# Side-chain swaps in a minibinder against coatomer subunit zeta

The binder covers a surface of coatomer subunit zeta, from Tubulinosematidae, where a helix lies beside the exposed edge of a β-sheet. The binder, 74 residues long, pairs its third strand with that edge and rests its own helix against the target's.

Target sequence: MLLIYKSKKQIYCSDKEYIPDDSLFTCINGIVEMSNYFYNDSVFYIENDVGSVNVYHSLTNALLIYISSDRKIINMKHFYKMYSLAVLYGDISVIDQLLKKTDKN

Starting binder: NKEKIKRRYELRIELEKLSKKERKLRVRLEIYIYESGRLLFLLRFTGRIRKEDVKIVFEAAKKLFEKYKKIFEQ

Folding the sequences together gives this model.
Amino acid sequence: MLLIYKSKKQIYCSDKEYIPDDSLFTCINGIVEMSNYFYNDSVFYIENDVGSVNVYHSLTNALLIYISSDRKIINMKHFYKMYSLAVLYGDISVIDQLLKKTDKN
Amino acid sequence: NKEKIKRRYELRIELEKLSKKERKLRVRLEIYIYESGRLLFLLRFTGRIRKEDVKIVFEAAKKLFEKYKKIFEQ
Repeated sequence: MLLIYKSKKQIYCSDKEYIPDDSLFTCINGIVEMSNYFYNDSVFYIENDVGSVNVYHSLTNALLIYISSDRKIINMKHFYKMYSLAVLYGDISVIDQLLKKTDKN
Repeated sequence: NKEKIKRRYELRIELEKLSKKERKLRVRLEIYIYESGRLLFLLRFTGRIRKEDVKIVFEAAKKLFEKYKKIFEQ
């Protein structure tokens, strides 16, 4: 499942019924604060006994979060590319179609 | 209950030089939380920092580590 925040506002979720809990937000907020010391885009990986969360935080303050039942580090740059294309087209819903093209990966 | 959950907390910070001239480093931060010998939580991140920011990054990492310890102790 993919979540995208821009300027602390959720702008995309691939699962429309998902509601993030406070503990996920608390973990990610601390990571985002740390990323402010970096001079490049930041990549984070969080894992527990039920799955994983891969996070990409851009210097432009886009926050991409991929939640999975697999405990696996993934290449978040693919999701950032999808986000960048959606911004170029002015339509965040483009990501839905782009995700369908990559489901087999 | 004497057999309460036994938790162990570990913070690792690793630095790697990217260039001598540019004074740039790769930081790798890892937080491990174990519960009775099993990995309960892993945070791993990497980023690039300037050498002058090493101290402030270390202090921020320690603060984050303490924050996660408090969350898991509740």

All structures and binding changes here are computed from modelled interfaces, and none is measured. Each variant is built on the running best, initially the starting binder, and compared with it. Swaps are always in the binder, and target residues are labelled as such.

## Variant 1: L40A

L40, in the pairing strand, only grazes target E47, N48 and D49. L40A yields a binder predicted to grip the target less firmly than the running best, and the swap is dropped. The model finds no reliable placement for it. The leucine's faint contacts do not explain the loss, though alanine may be too small to support this end of the strand.

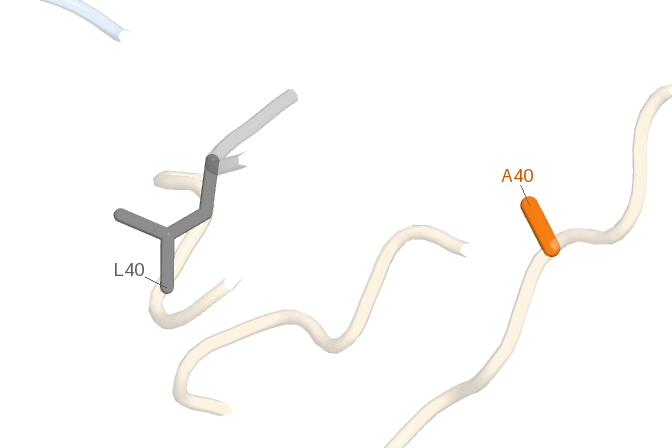
L40A on the earlier pose, with the old side chain gray and the new one orange; target residues, blue in these close-ups, are too distant to appear. Here and below, any dashes link polar atoms that lie close in one sampled model; the description keeps to bonds found in a majority of the models.

## Variant 2: L29K and A61P

L29, in the second strand, and A61, in the helix, both touch target M34. Predicted affinity after L29K and A61P stands far below that of the running best, so neither is kept. No dependable complex emerges. Lysine brings charge to a greasy contact and proline interrupts helical hydrogen bonding, so either could be responsible.

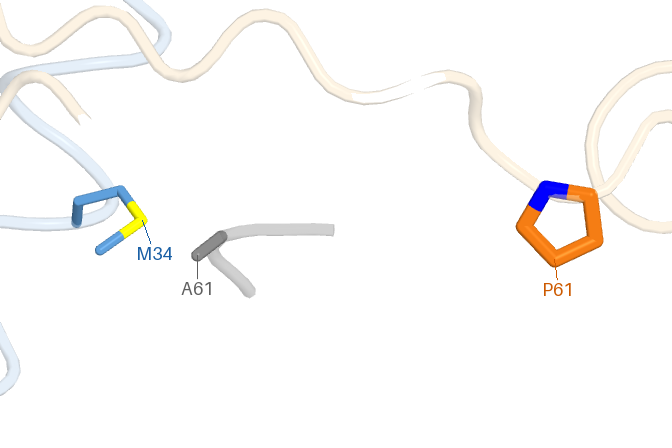
A61P laid onto the earlier pose, beside target M34.

## Variant 3: F41P, F45A and R48E

All three positions lie in the pairing strand. F41 rests on target I46, and F45 on target M34, F38 and F44. R48 lies against target Y39 and N40 and hydrogen-bonds to their backbone. If this variant is tested, it is expected to come out far behind the running best, and it is discarded.

Its placement is uncertain. Proline suits a strand poorly, alanine removes a ring and glutamate reverses a charge, but their effects cannot be separated here.

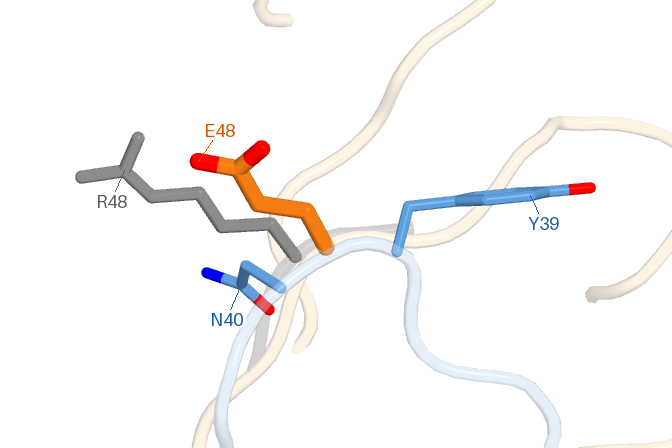
R48E with target Y39 and N40.

## Variant 4: S36N, F41P and R48E

S36 sits in a loop with no lasting target contact, while F41 touches target I46 and R48 meets target Y39 and N40. The combined change is predicted to hurt binding badly and is not kept. Again the model cannot settle on a complex. A large loss therefore occurs without F45A, and suspicion falls on the shared swaps, F41P and R48E.

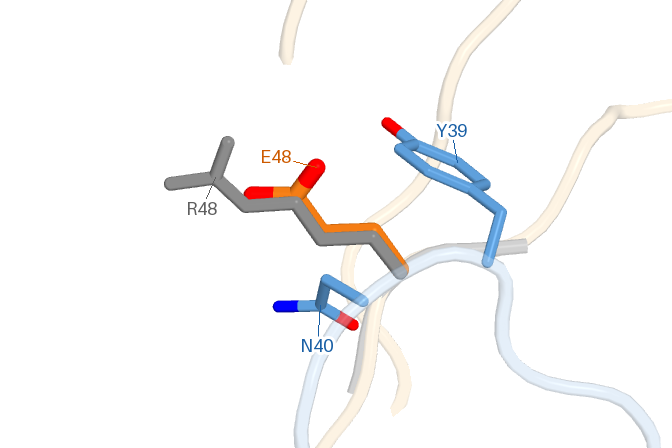
R48E laid onto the earlier pose, near target Y39 and N40.

## Variant 5: L40W

Tryptophan replaces the leucine that skims target E47, N48 and D49. L40W yields a binder with a weaker computed grip than the running best, so leucine stays. The binder adopts a different pose, with W40 against target V43 and I73. The ring may be too bulky for the original arrangement.

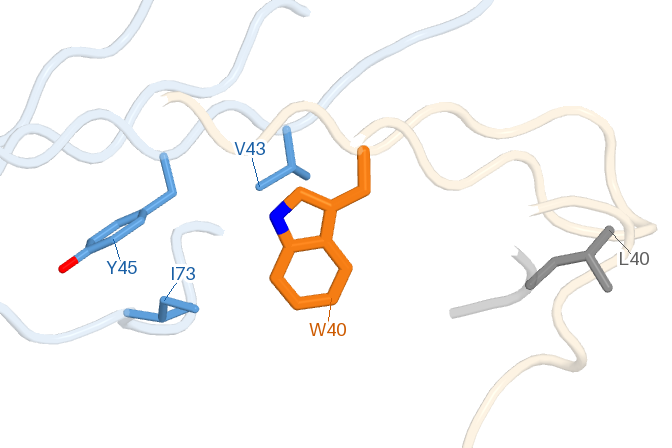
L40W with target V43, Y45 and I73, the old binder laid onto the new pose.

## Variant 6: R44K

R44 pairs, backbone to backbone, with target Y45. Modelled affinity after R44K stands above that of the running best, and this variant takes its place.

K44 keeps the backbone bond. Elsewhere, binder F45 gains target S35 and binder R50 gains target Y39, while binder V27 and L42 lose side-chain contacts with target F38 and Y45, respectively. The strand may seat better without arginine's broad tip, though the contacts offer no clear explanation.

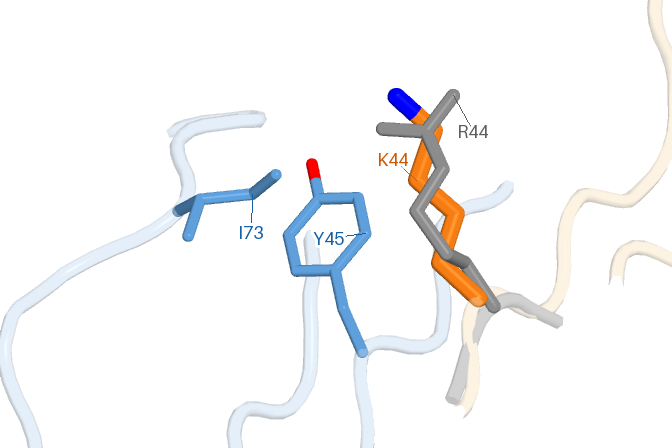
R44K beside target Y45 and I73.

## Variant 7: F45A, R50Y and K67R

F45 now touches target I31, M34, S35, F38 and F44. R50, further along the strand, leans on target Y39, and K67, in the helix, has no steady partner. If tested, this variant is expected to come out ahead of the running best, and all three swaps are carried forward.

A45 retains only target F44, Y50 lies against target Y39, and R67 forms a salt bridge with target E33. Binder L43, A60 and L64 pick up target I46, M34 and I31, respectively, as binder A61 slips from target M34. The salt bridge, the aromatic pairing or a closer fit could each help; no swap is isolated.

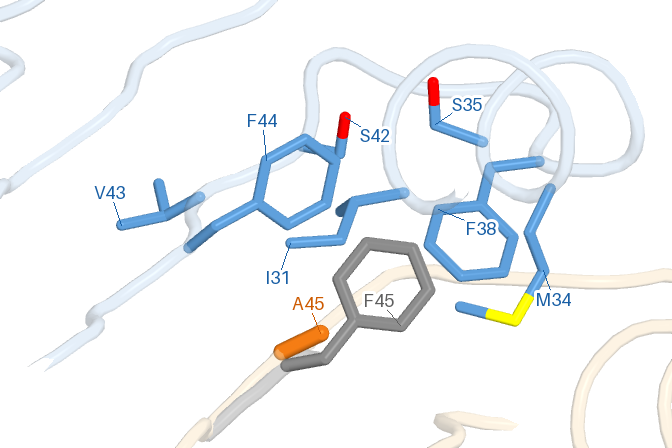
F45A among target I31, M34, S35, F38 and F44.

## Variant 8: L40K

L40 still only brushes target E47, N48 and D49. The L40K change is computed to be roughly neutral for binding, and the running best stands. K40 forms a salt bridge with target D49, while binder A60 loses target Y37. An exposed charge pair may gain little because both partners must give up water.

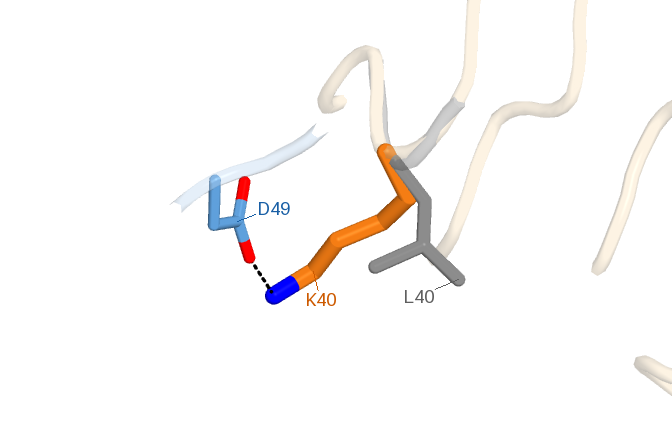
L40K beside target D49.

## Variant 9: L40K and Y68I

The swap at the lightly engaged L40 is joined by one in the helix, where Y68 rests on target C27 and hydrogen-bonds to its backbone. L40K with Y68I yields a binder predicted to grip more firmly, and it becomes the running best.

K40 again pairs with target D49. I68 keeps the contact with target C27 without the hydrogen bond, and binder L42 and A60 lose side-chain contacts with target E47 and Y37, respectively. Since L40K alone changes little, the gain probably comes from Y68I, by itself or in concert with the lysine. A compact hydrophobic side chain may fit better here.

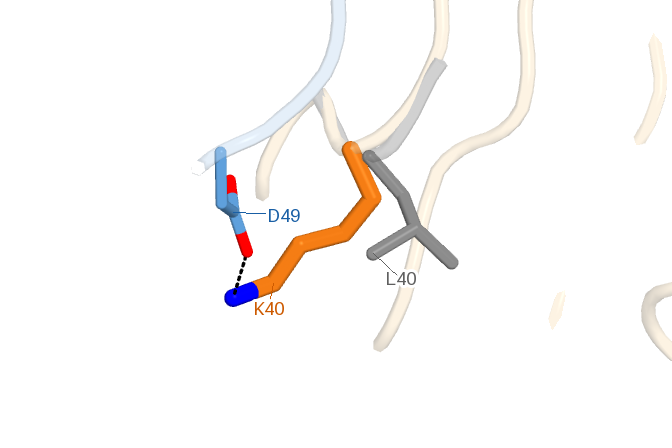
L40K and target D49 in the variant that also carries Y68I.

## Variant 10: K40H, K44V and Y50F

In the pairing strand, K40 bridges to target D49, K44 bonds to the backbone of target Y45, and Y50 touches target Y39. Predicted affinity after these swaps stands about level with that of the running best, which is retained.

H40 hydrogen-bonds to target D49, V44 preserves the backbone pairing, and F50 still meets target Y39. Each seems to do its predecessor's job, although opposing effects could cancel.

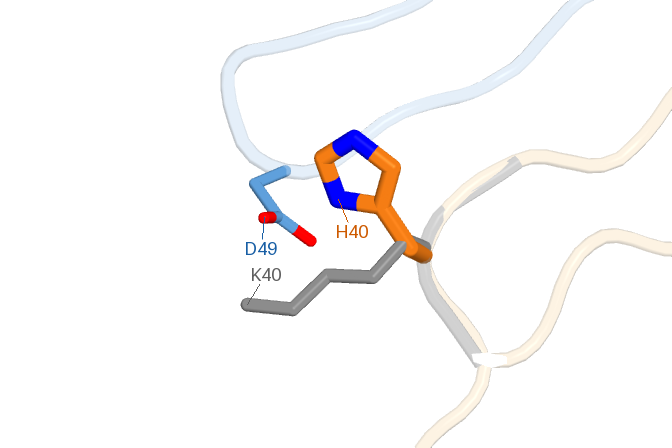
K40H beside target D49.

## Variant 11: R48M and I56T

R48 holds target Y39 and N40, and I56, in the helix, lies against target Y37. If tested, the pair is expected to come out behind the running best, and both swaps are dropped. The same contacts persist, so they do not explain the decline. Methionine lacks arginine's charged tip and threonine is smaller and more polar than isoleucine; either might matter.

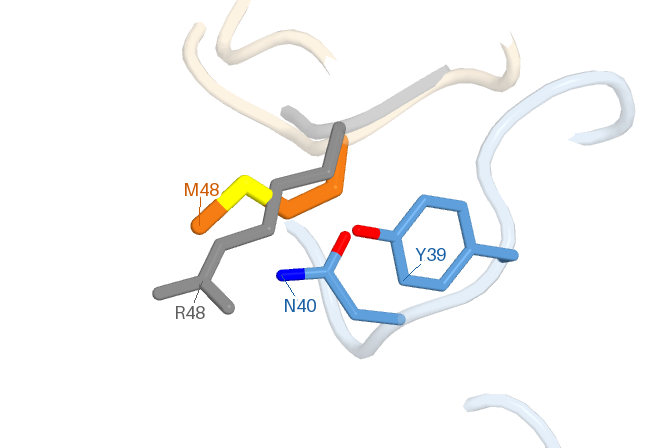
R48M with target Y39 and N40.

## Variant 12: R48Y

This swap alters only the arginine lying along target Y39 and N40. The R48Y change is modelled as about neutral for binding and is not adopted. Y48 touches both residues and keeps the backbone bond to target Y39, but loses the one to target N40. Binder A60 regains target Y37. A positive charge appears dispensable here.

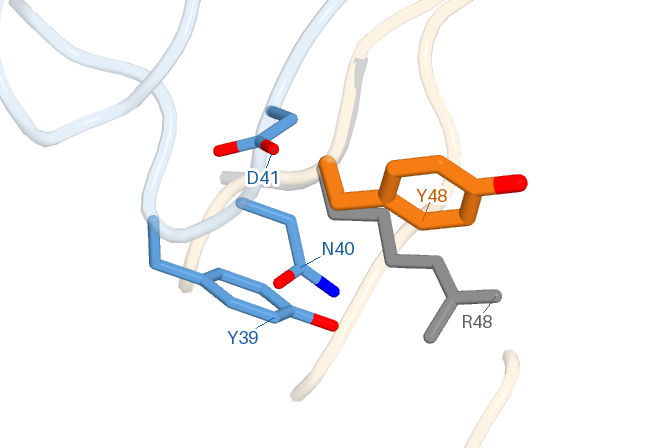
R48Y near target Y39, N40 and D41.

## Variant 13: R48V

Valine now replaces the same arginine beside target Y39 and N40. R48V yields a binder with a weaker predicted grip than the running best, so arginine stays. V48 keeps the same partners and hydrogen bonds, leaving the cause unclear. Arginine and tyrosine both reach far and end in polar groups, which may suit this target loop better than a short, greasy branch.

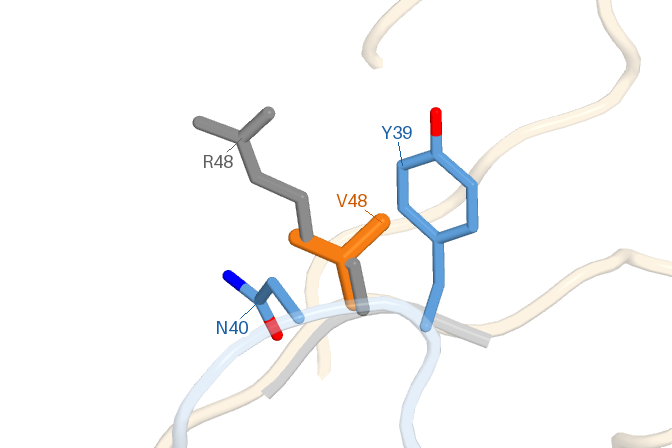
R48V with target Y39 and N40.

## Variant 14: K44N, T46F and A60V

K44 pairs with target Y45, neighboring T46 skims target F38, S42 and V43, and A60, in the helix, touches target M34. Computed affinity after these swaps stands roughly level with that of the running best, and none is kept.

N44 maintains the pairing, F46 bonds to the backbone of target V43, and V60 reaches target E33 as well as M34. Binder L42 gains target Y45 and E47, and binder V57 gains target M34. The added contacts bring no evident net benefit.

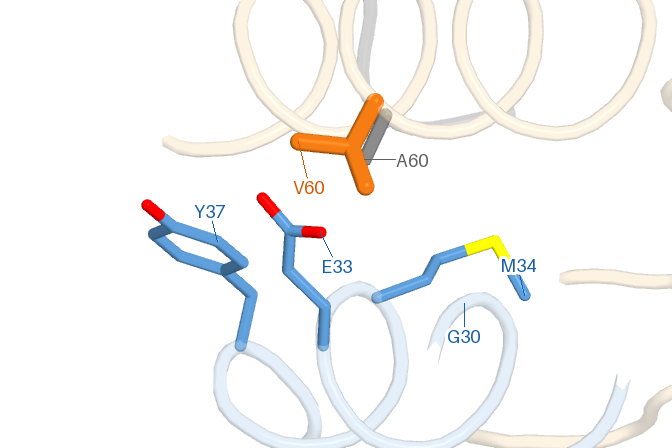
A60V among target G30, E33, M34 and Y37.

## Variant 15: K44M and A45V

K44 makes its backbone bond to target Y45, and A45 touches target F44. If tested, this variant is expected to come out about level with the running best, which remains unchanged.

M44 adds contacts with target Y45 and I73, V45 reaches target I31, M34, F38 and F44, and binder L42 gains target Y45. The hydrophobic patch seems to accept valine at 45 without rewarding the extra bulk.

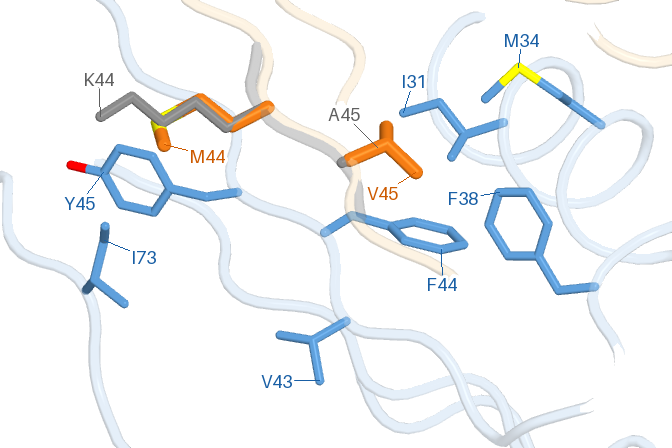
A45V and K44M with target I31, M34, F38, F44, Y45 and I73.

## Variant 16: F41Q, G47V and A61E

In the strand, F41 rests on target C27 and I46, and G47 lightly meets target F38 and N40. A61, in the helix, grazes target M34. The combined change is predicted to hurt binding severely and is discarded.

No trustworthy placement is found. Glutamine and glutamate bring polar groups to hydrophobic surfaces, and valine may crowd the space that glycine leaves. Any of them could contribute.

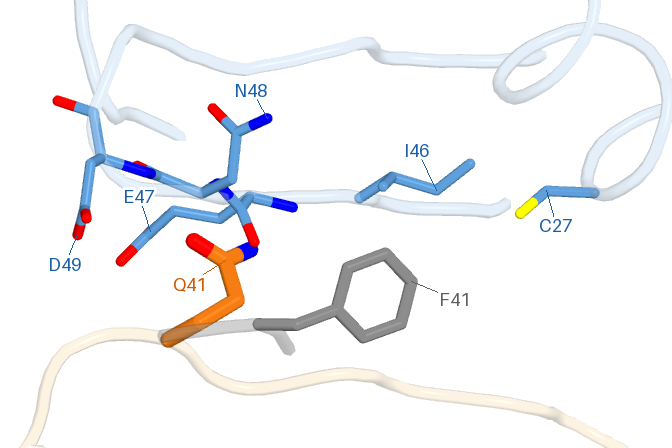
F41Q laid onto the earlier pose, near target C27, I46, E47, N48 and D49.

## Variant 17: K44I and L64M

K44 pairs with target Y45, and L64, in the helix, covers target G30 and I31. The swaps yield a binder predicted to grip about as firmly as the running best, and they are not carried forward.

I44 keeps the backbone bond and adds side-chain contact with target Y45. M64 extends to target M34, and binder A60 regains target Y37. Both positions appear to tolerate these hydrophobic substitutes.

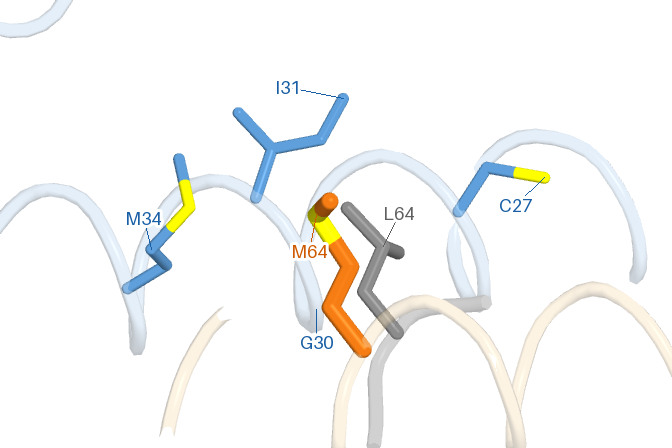
L64M among target C27, G30, I31 and M34.

## The resulting design

The overall best is variant 9, carrying L40K, R44K, F45A, R50Y, K67R and Y68I. It is predicted to bind far better than the starting binder, and its interface is modelled with confidence.

Final binder: NKEKIKRRYELRIELEKLSKKERKLRVRLEIYIYESGRLKFLLKATGRIYKEDVKIVFEAAKKLFERIKKIFEQ

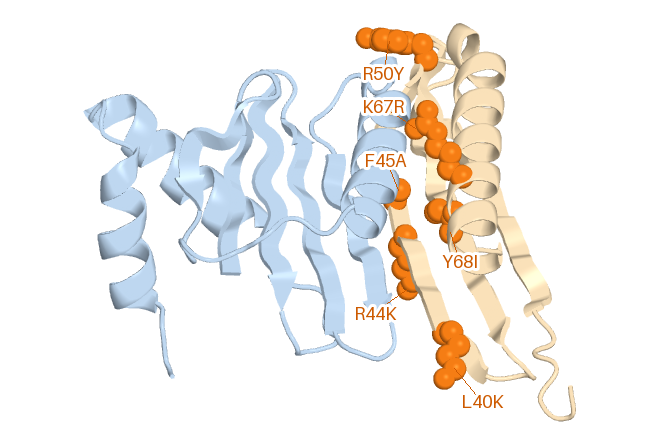
The final complex, with the target pale blue, the binder pale orange and side chains that differ from the start as orange spheres.

## What this target wants from a binder

The predictions favor an intact strand whose backbone at binder positions 42, 44 and 48 pairs with target E47, Y45 and Y39. Position 44 does better with lysine than arginine and accepts several uncharged residues in combined swaps. Position 48 favors arginine or tyrosine over valine, and an aromatic residue at 50 suits target Y39. At 40, lysine or histidine can engage target D49, though leucine serves about as well as lysine.

The models also favor hydrophobic cover, with binder F41 and L43 over target I46, binder L29 and A60 over target M34, binder V27 and I49 over target F38, and binder I56 and V57 over target Y37. Alanine suffices at 45. Further along the helix, they favor leucine or methionine at 64 over target G30 and I31, and isoleucine at 68 against target C27. Arginine at 67 complements target E33.

The predictions argue against alanine or tryptophan at 40. They also disfavor combinations that put proline in the strand or helix, or polar and charged groups at 29, 41 and 61, although those swaps are never assessed alone. Added contacts by themselves are a poor guide to predicted affinity on this surface.